The target is a PaaI family thioesterase from Rhizobiaceae, and the binder is a 93-residue minibinder.

Target sequence: MLKHVLSLIHTVRPSMVHGMIMARMSEIIPFNKLLGIELQAVEDGVGRAFLPHREDLLNHIGTVHATAIYGLAEAASGCAMSGALAPMIATIKPVAASAKIDYLKTAKTALTAIGRTVEAPSTLRETLKRDRKARFNVQVEVADANHEQVASIVVEWHVSLKA

Starting binder sequence: SPVEKEQEKIAYLFVNVMEYMKKEGDSREQIVDFFEKLSRKFIKLVEETEANPDEKKIMAFVLKILAGKLKELGGSKKLIALIEKHIKELESN

The predicted pose of the binder on its target:
Amino acid sequence: MLKHVLSLIHTVRPSMVHGMIMARMSEIIPFNKLLGIELQAVEDGVGRAFLPHREDLLNHIGTVHATAIYGLAEAASGCAMSGALAPMIATIKPVAASAKIDYLKTAKTALTAIGRTVEAPSTLRETLKRDRKARFNVQVEVADANHEQVASIVVEWHVSLKA
Amino acid sequence: SPVEKEQEKIAYLFVNVMEYMKKEGDSREQIVDFFEKLSRKFIKLVEETEANPDEKKIMAFVLKILAGKLKELGGSKKLIALIEKHIKELESN
């Protein structure tokens, strides 16, 4: 019954479900807290996350460590995936199965990551309902405080319905 | 019990729904509009579902929350009466 109530709430006001997902993800992911990642948006197939500039996230050259950039990108990707699947969020088992990462420029400031599902969110929801599983890509762009692109990431998500 | 656990999760969900609308600065009229729309959709779900006894208990619990919010906020008396009719039918088996 809970999943039906949540689905109806999403039908009446999608932003409410998106807001509740973002709040819970911000609370329960220890690695995001470790890095200081701030989730900024969960929307229909779109996610945004922010990484403050901190000395303990730098490599030996004094730029943001590549692993921290990926951690930020993965967080934004999770927000995009969760937003696209919001009406069914209580029934899914998502896994980030692979990623391709292009580091385009050294990162010397706070960073913002924006993730977008490549396929339309409605198509993803229909595929998941029909097949009980879906595989799809989220494209993530990471920009610095000067709005310059520092990385481009594609995360492949594998999502199944719980039994 | 599984029914009580699901009722607790649903109650917590509605606490979060109210907190969200307060944070967004929704007016009383906007909150009433949300609950009226949700109530009409949930009534349709109840009418279209051949529920077992456990599902009937949970449906009645949800309808009681919806009616309570509409009464508290000054929602449509006609809609509140319709909700209460469905509660009575669910509890009469």

The structures and the effects described here were all computed, and none was measured in an experiment.

The first variant carried two replacements, Y20->A on the binder's helix 1 and F42->L on its helix 2. Y20 had hydrogen-bonded to the target's S15, both side chain and backbone, and had also rested against M16. F42 had covered the target's M1, V5 and L8. The variant ranked about level with the starting design, which therefore stayed the parent sequence. A20 only grazed M16, and L42 kept L8 alone. Contacts were clearly lost, so they do not explain why predicted binding held steady.

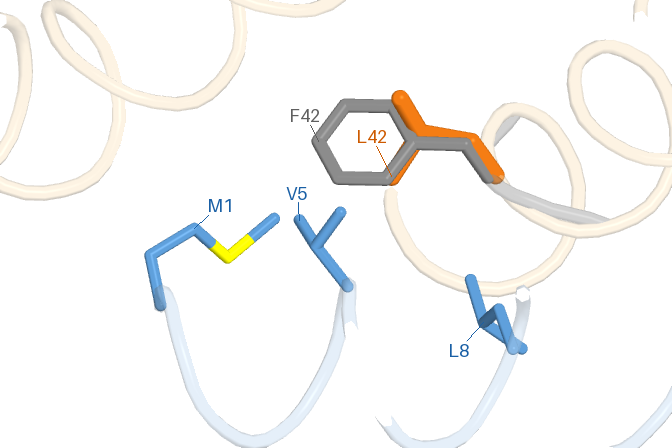
F42->L on the binder, with the old side chain in gray, the new one in orange, and target residues M1, V5 and L8 in blue. Throughout, dashed lines are the polar contacts of just the one model drawn; a bond that most other predictions lack is treated as absent in the text.

Next came E6->V on helix 1 with K41->E on helix 2. The side chain of E6 had hydrogen-bonded to the backbone of the target's M1 and L2, while K41 had lain against L8, T11 and V12. Predicted binding was essentially unchanged, and the parent sequence was kept. V6 made no lasting contact, and E41 held on to L8 only. Nearby, the binder's L38 picked up the target's V12 and L45 picked up L8, which may have offset some of the loss.

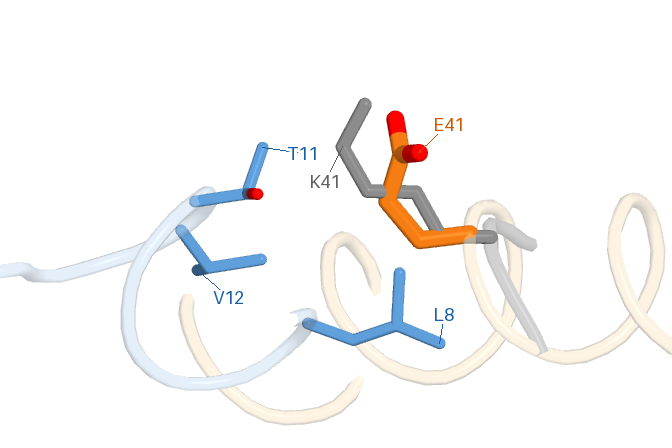
K41->E on the binder, beside target residues L8, T11 and V12.

The following variant changed two helix 1 positions, N16->G and Y20->E. N16 had touched the target's M20, and Y20 had the S15 and M16 contacts already described. This variant was a better predicted binder than its parent, so it became the new parent sequence. G16 merely brushed M20, while E20 lay along M16 and G19 of the target. Glutamate's flexible chain may have suited that surface, and its charge may have been welcome near the target's basic R13, but the two replacements were not separated.

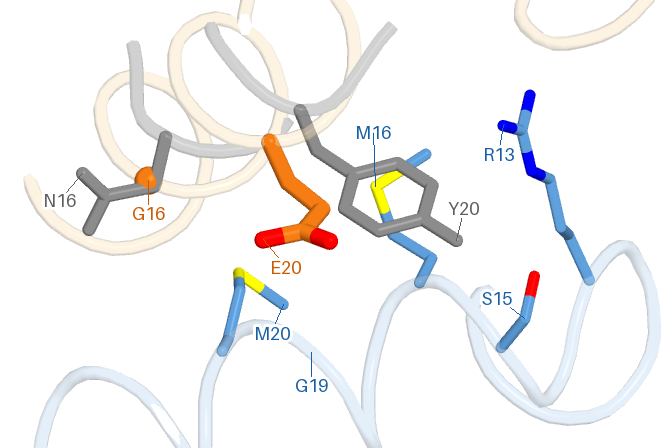
Y20->E and N16->G on the binder, with target residues R13, S15, M16, G19 and M20.

On that new parent, L13->I and F14->L were introduced side by side on helix 1. L13 had reached five target residues, L2, V5, L6, I9 and M20, and F14 had covered V5. The variant ranked far worse, and the parent sequence stayed. I13 kept only L6 and M20, and L14 just skimmed V5 and I9. Isoleucine is as greasy as leucine but differently branched, so the likely trouble was shape, not polarity.

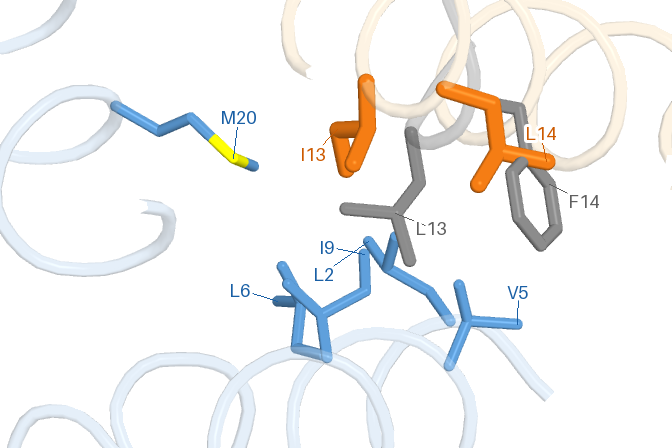
L13->I and F14->L on the binder, with target residues L2, V5, L6, I9 and M20.

Helix 2 was next, with K41->L and L45->F. K41 had touched the target's L8, T11 and V12, and L45 had touched H4. The result was a near tie with the parent sequence, which was retained. L41 kept L8 and T11 but let go of V12, whereas F45 held H4 and added M1. A small loss and a small gain may simply have balanced.

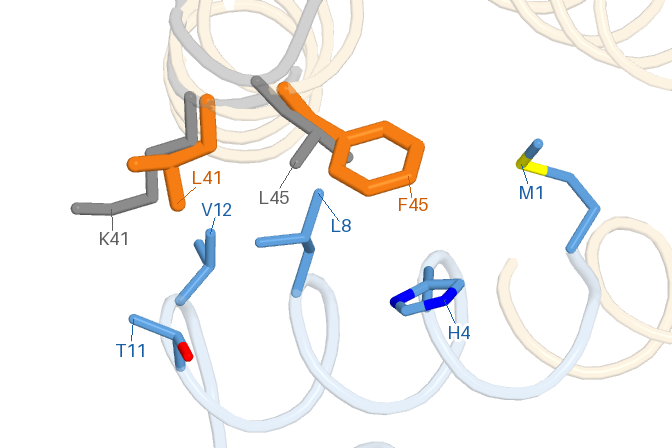
K41->L and L45->F on the binder, with target residues M1, H4, L8, T11 and V12.

Another variant combined L13->Y on helix 1 with L38->V on helix 2. L13 still had its five target partners, and L38 had rested on L8 and I9. The pair was predicted to diminish binding greatly, and the parent sequence was unchanged. Y13 lost V5 and I9 while keeping L2, L6 and M20, and V38 swapped its old partners for V12. Tyrosine is bulkier than leucine and carries a polar hydroxyl, probably a poor match for this greasy patch, though V38 may have contributed.

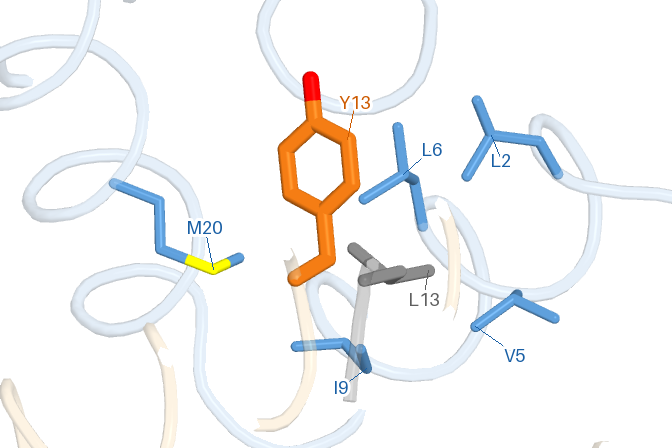
L13->Y on the binder, with target residues L2, V5, L6, I9 and M20.

Two hydrophobic swaps followed, M21->I on helix 1 and I58->V on helix 3. M21 had lain against the target's M16, and I58 against M1. This variant was expected to be a stronger binder, and it became the parent sequence. Both new residues kept the same target partners as before. Elsewhere, the binder's E6 gained contact with M1 and E20 gained M20. The branched side chains are stiffer than methionine, which may have helped at position 21, but the contacts explain little of the gain.

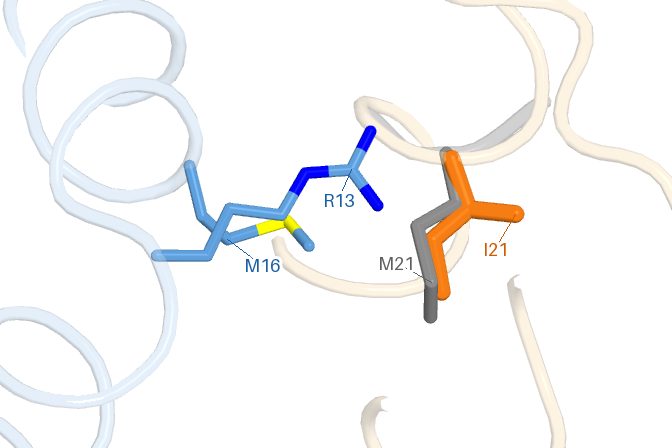
M21->I on the binder, with target residues R13 and M16.

With that parent, E6->N and K23->W were placed on helix 1. E6 had hydrogen-bonded to the backbone of the target's M1 and L2 and packed against M1, while K23 had only grazed A23 of the target. The variant was a far poorer predicted binder, and the parent sequence was kept. The model did not settle on a reliable placement, so the new contacts cannot be read. Asparagine is shorter than glutamate and uncharged, and tryptophan is very large; either might have caused the trouble.

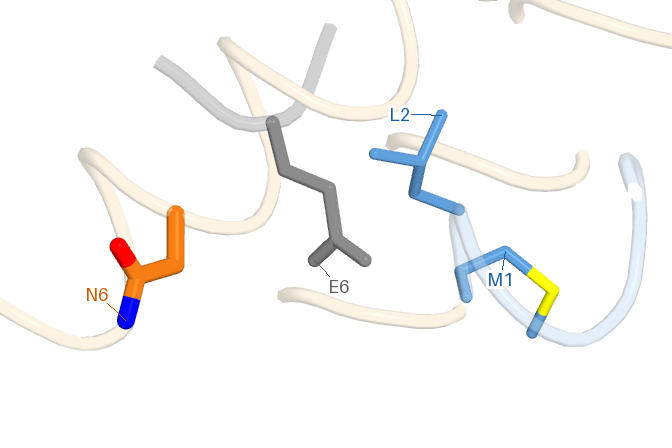
E6->N on the binder, laid onto the earlier design's pose, with target residues M1 and L2.

E24->W, near the end of helix 1, was then joined with F34->L on helix 2. E24 had formed a salt bridge with the target's R13, and F34 had covered I9, V12, R13 and M16. Predicted binding fell sharply, and the parent sequence remained in place. W24 lay against R13 and S15 but could not replace the lost charge pairing, and L34 kept only V12 and M16. Losing a charge partner and a broad aromatic face probably both mattered, in proportions that cannot be told.

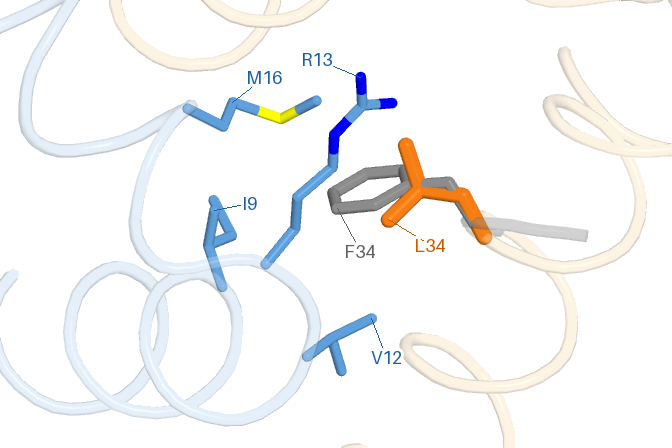
F34->L on the binder, with target residues I9, V12, R13 and M16.

K41->L and L45->F then returned, now on the newer parent. As before, K41 had touched the target's L8, T11 and V12, and L45 had touched H4. Once more the variant ranked about the same, and the parent sequence stood. L41 gave up V12, and F45 added M1 to H4. The new background did not alter the balance, which suggests that this edge of helix 2 accepts different hydrophobic shapes.

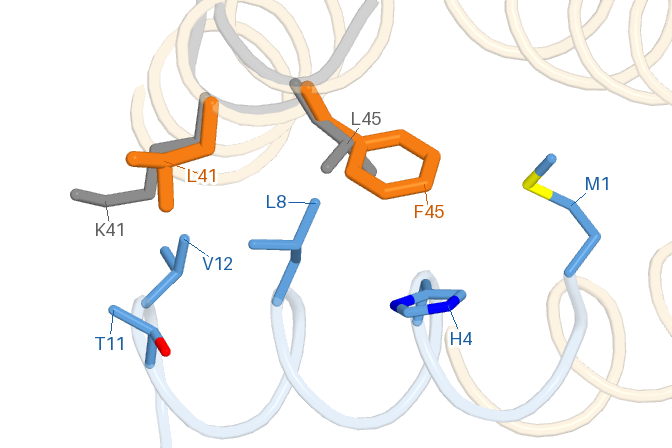
K41->L and L45->F on the newer parent, with target residues M1, H4, L8, T11 and V12.

Back on helix 1, K9->E was paired with M18->Q. K9 had rested on the target's L2, and M18 had no steady contact with the target. The variant was predicted to bind about as well as the parent sequence, which was not replaced. E9 still lay against L2, and Q18 remained without a partner. Reversing the charge at position 9 made little difference, perhaps because its only partner, L2, is uncharged.

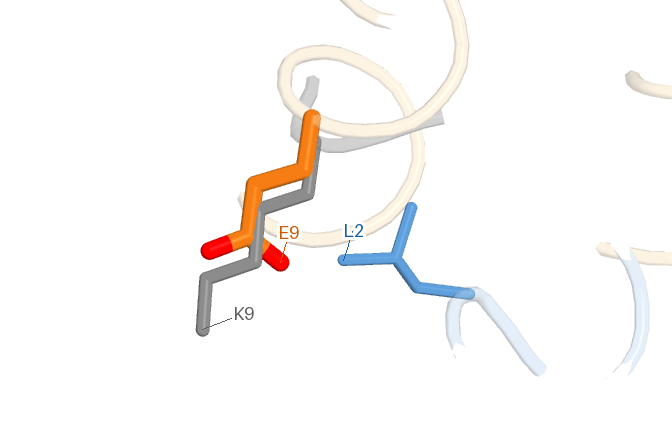
K9->E on the binder, with target residue L2.

Helix 1 also took the next pair, F14->Y and E20->S. F14 had covered the target's V5, and E20 had lain along M16, G19 and M20. The variant ranked far worse, leaving the parent sequence as it was. Y14 kept V5, but S20 held only M16. Serine is probably too short to cover what glutamate covered, though the hydroxyl added at position 14 may also have cost something.

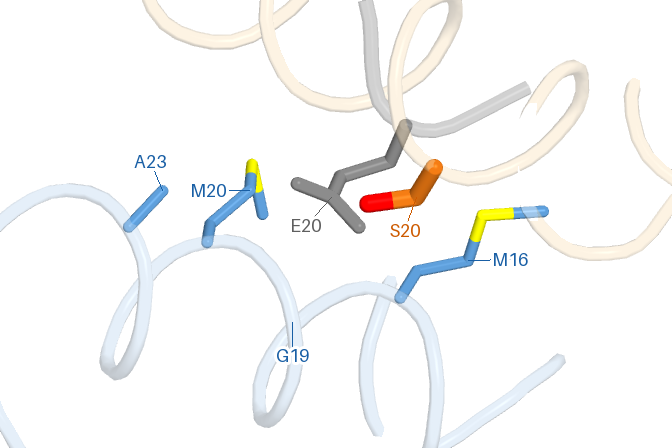
E20->S on the binder, with target residues M16, G19, M20 and A23.

L13->S was then tried together with I21->M, which restored the starting residue at position 21. L13 had touched the target's L2, V5, L6, I9 and M20, and I21 had touched M16. This was a poorer predicted binder, and the parent sequence was kept. S13 only skimmed L2, L6 and M20, while M21 still met M16. A small polar side chain probably left the greasy patch poorly filled, although the change at 21 may have added to the loss.

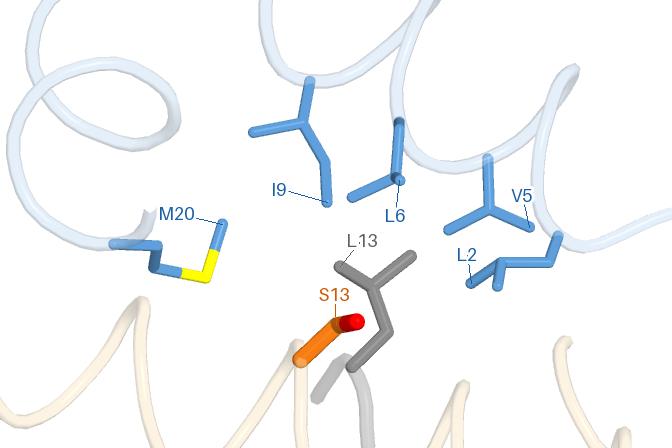
L13->S on the binder, with target residues L2, V5, L6, I9 and M20.

Another pair joined F42->M on helix 2 with V58->S on helix 3. F42 had covered the target's M1, V5 and L8, and V58 had rested on M1. There was no real shift in predicted binding, and the parent sequence held its place. M42 kept M1 and L8 but lost V5, and S58 stayed against M1. Methionine is also long and hydrophobic, which may be why it served nearly as well as phenylalanine.

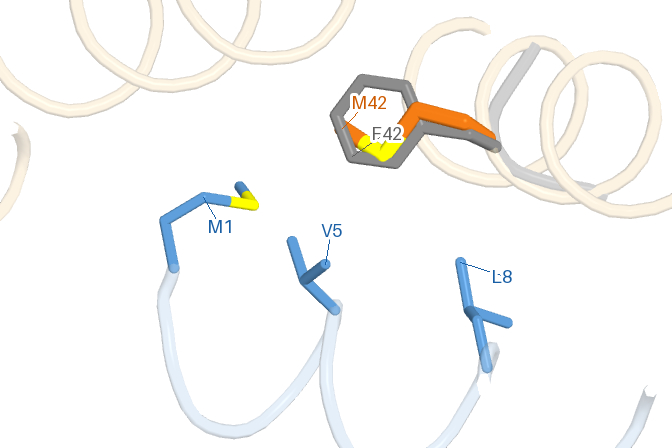
F42->M on the binder, with target residues M1, V5 and L8.

V17->Y on helix 1 came next, alongside K41->N on helix 2. V17 had packed against the target's M16 and M20, and K41 against L8, T11 and V12. The variant was expected to be a much weaker binder, and the parent sequence stayed. Neither new residue could be placed with confidence. Tyrosine is far larger than valine and may not have fitted between the chains, but the part played by N41 is unknown.

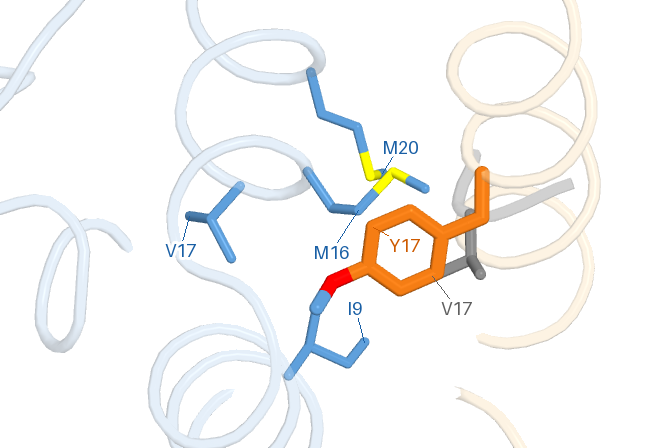
V17->Y on the binder, with target residues I9, M16, V17 and M20.

Position 17 was changed again, this time V17->A with E20->D, both on helix 1. V17 had touched the target's M16 and M20, and E20 had touched M16, G19 and M20. The variant ranked worse, and the parent sequence was retained. A17 kept only M16. D20 also kept M16 and formed a salt bridge with R13, but the binder's E24 lost its own salt bridge with that arginine. One charge pairing was traded for another while hydrophobic contact shrank, a likely reason for the drop.

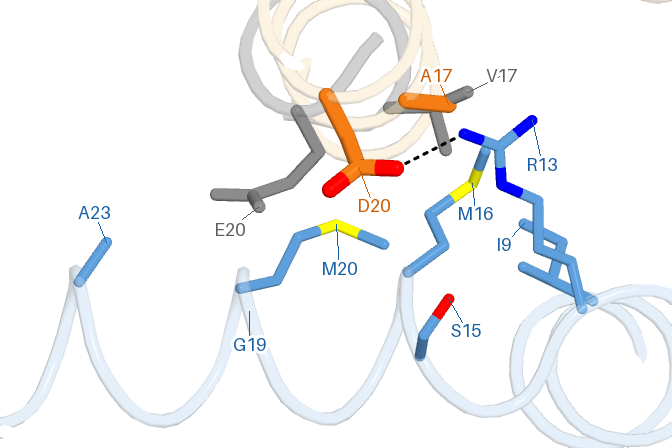
E20->D and V17->A on the binder, with target residues I9, R13, S15, M16, G19, M20 and A23.

Finally, helix 1 received E6->D and E20->M. E6 had its hydrogen bonds to the backbone of the target's M1 and L2 and its packing on M1, and E20 had lain on M16, G19 and M20. Predicted binding was about equal to that of the parent sequence, which was not displaced. D6, one carbon shorter, made no lasting contact, whereas M20 of the binder kept all three of E20's partners. That retained contact may have made up for the loss at position 6.

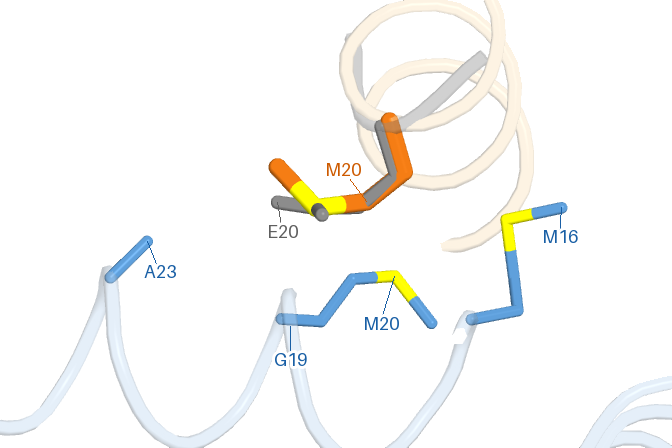
E20->M on the binder, with target residues M16, G19, M20 and A23.

The best design overall was therefore the one carrying N16->G, Y20->E, M21->I and I58->V, and it ranked far better than the starting sequence.

Best binder sequence: SPVEKEQEKIAYLFVGVMEEIKKEGDSREQIVDFFEKLSRKFIKLVEETEANPDEKKVMAFVLKILAGKLKELGGSKKLIALIEKHIKELESN

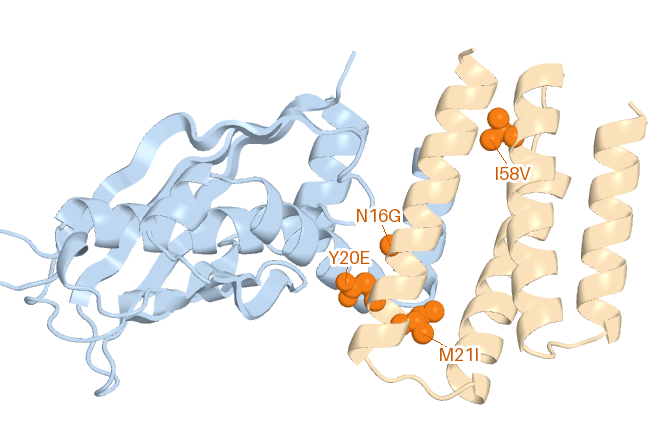
The whole final complex, with the target in pale blue, the binder in pale orange, and the side chains that differ from the start as orange spheres.

What did this target want from a binder? Its site is mostly greasy, and the predictions favored a helix 1 that matches it closely. Leucine at position 13 was the clearest case: isoleucine, tyrosine and serine all came in poorer variants, though always with a partner change. Position 17 looked best as valine, since both alanine and tyrosine appeared in weaker pairs. At position 20, a long side chain was favored. Glutamate came with a gain and methionine matched it, while serine and aspartate sat in poorer variants.

On helix 2, phenylalanine at 34 covered much of the target's surface, and its one replacement, made together with the loss of E24, was costly. Positions 42 and 45 were more forgiving, provided they stayed hydrophobic. Position 41 accepted leucine and even glutamate, but asparagine appeared only in a failing pair. On helix 3, position 58 needed little more than contact with the target's M1.

Charge mattered mainly around the target's R13, where the predictions favored keeping acidic E24 and D26 on the binder. E6 is less certain, because two variants without its hydrogen bonds held level and one fell badly. What to avoid, then, is a small or polar side chain at position 13, a short one at 20, a bulky one at 17, and the loss of acidic partners for R13.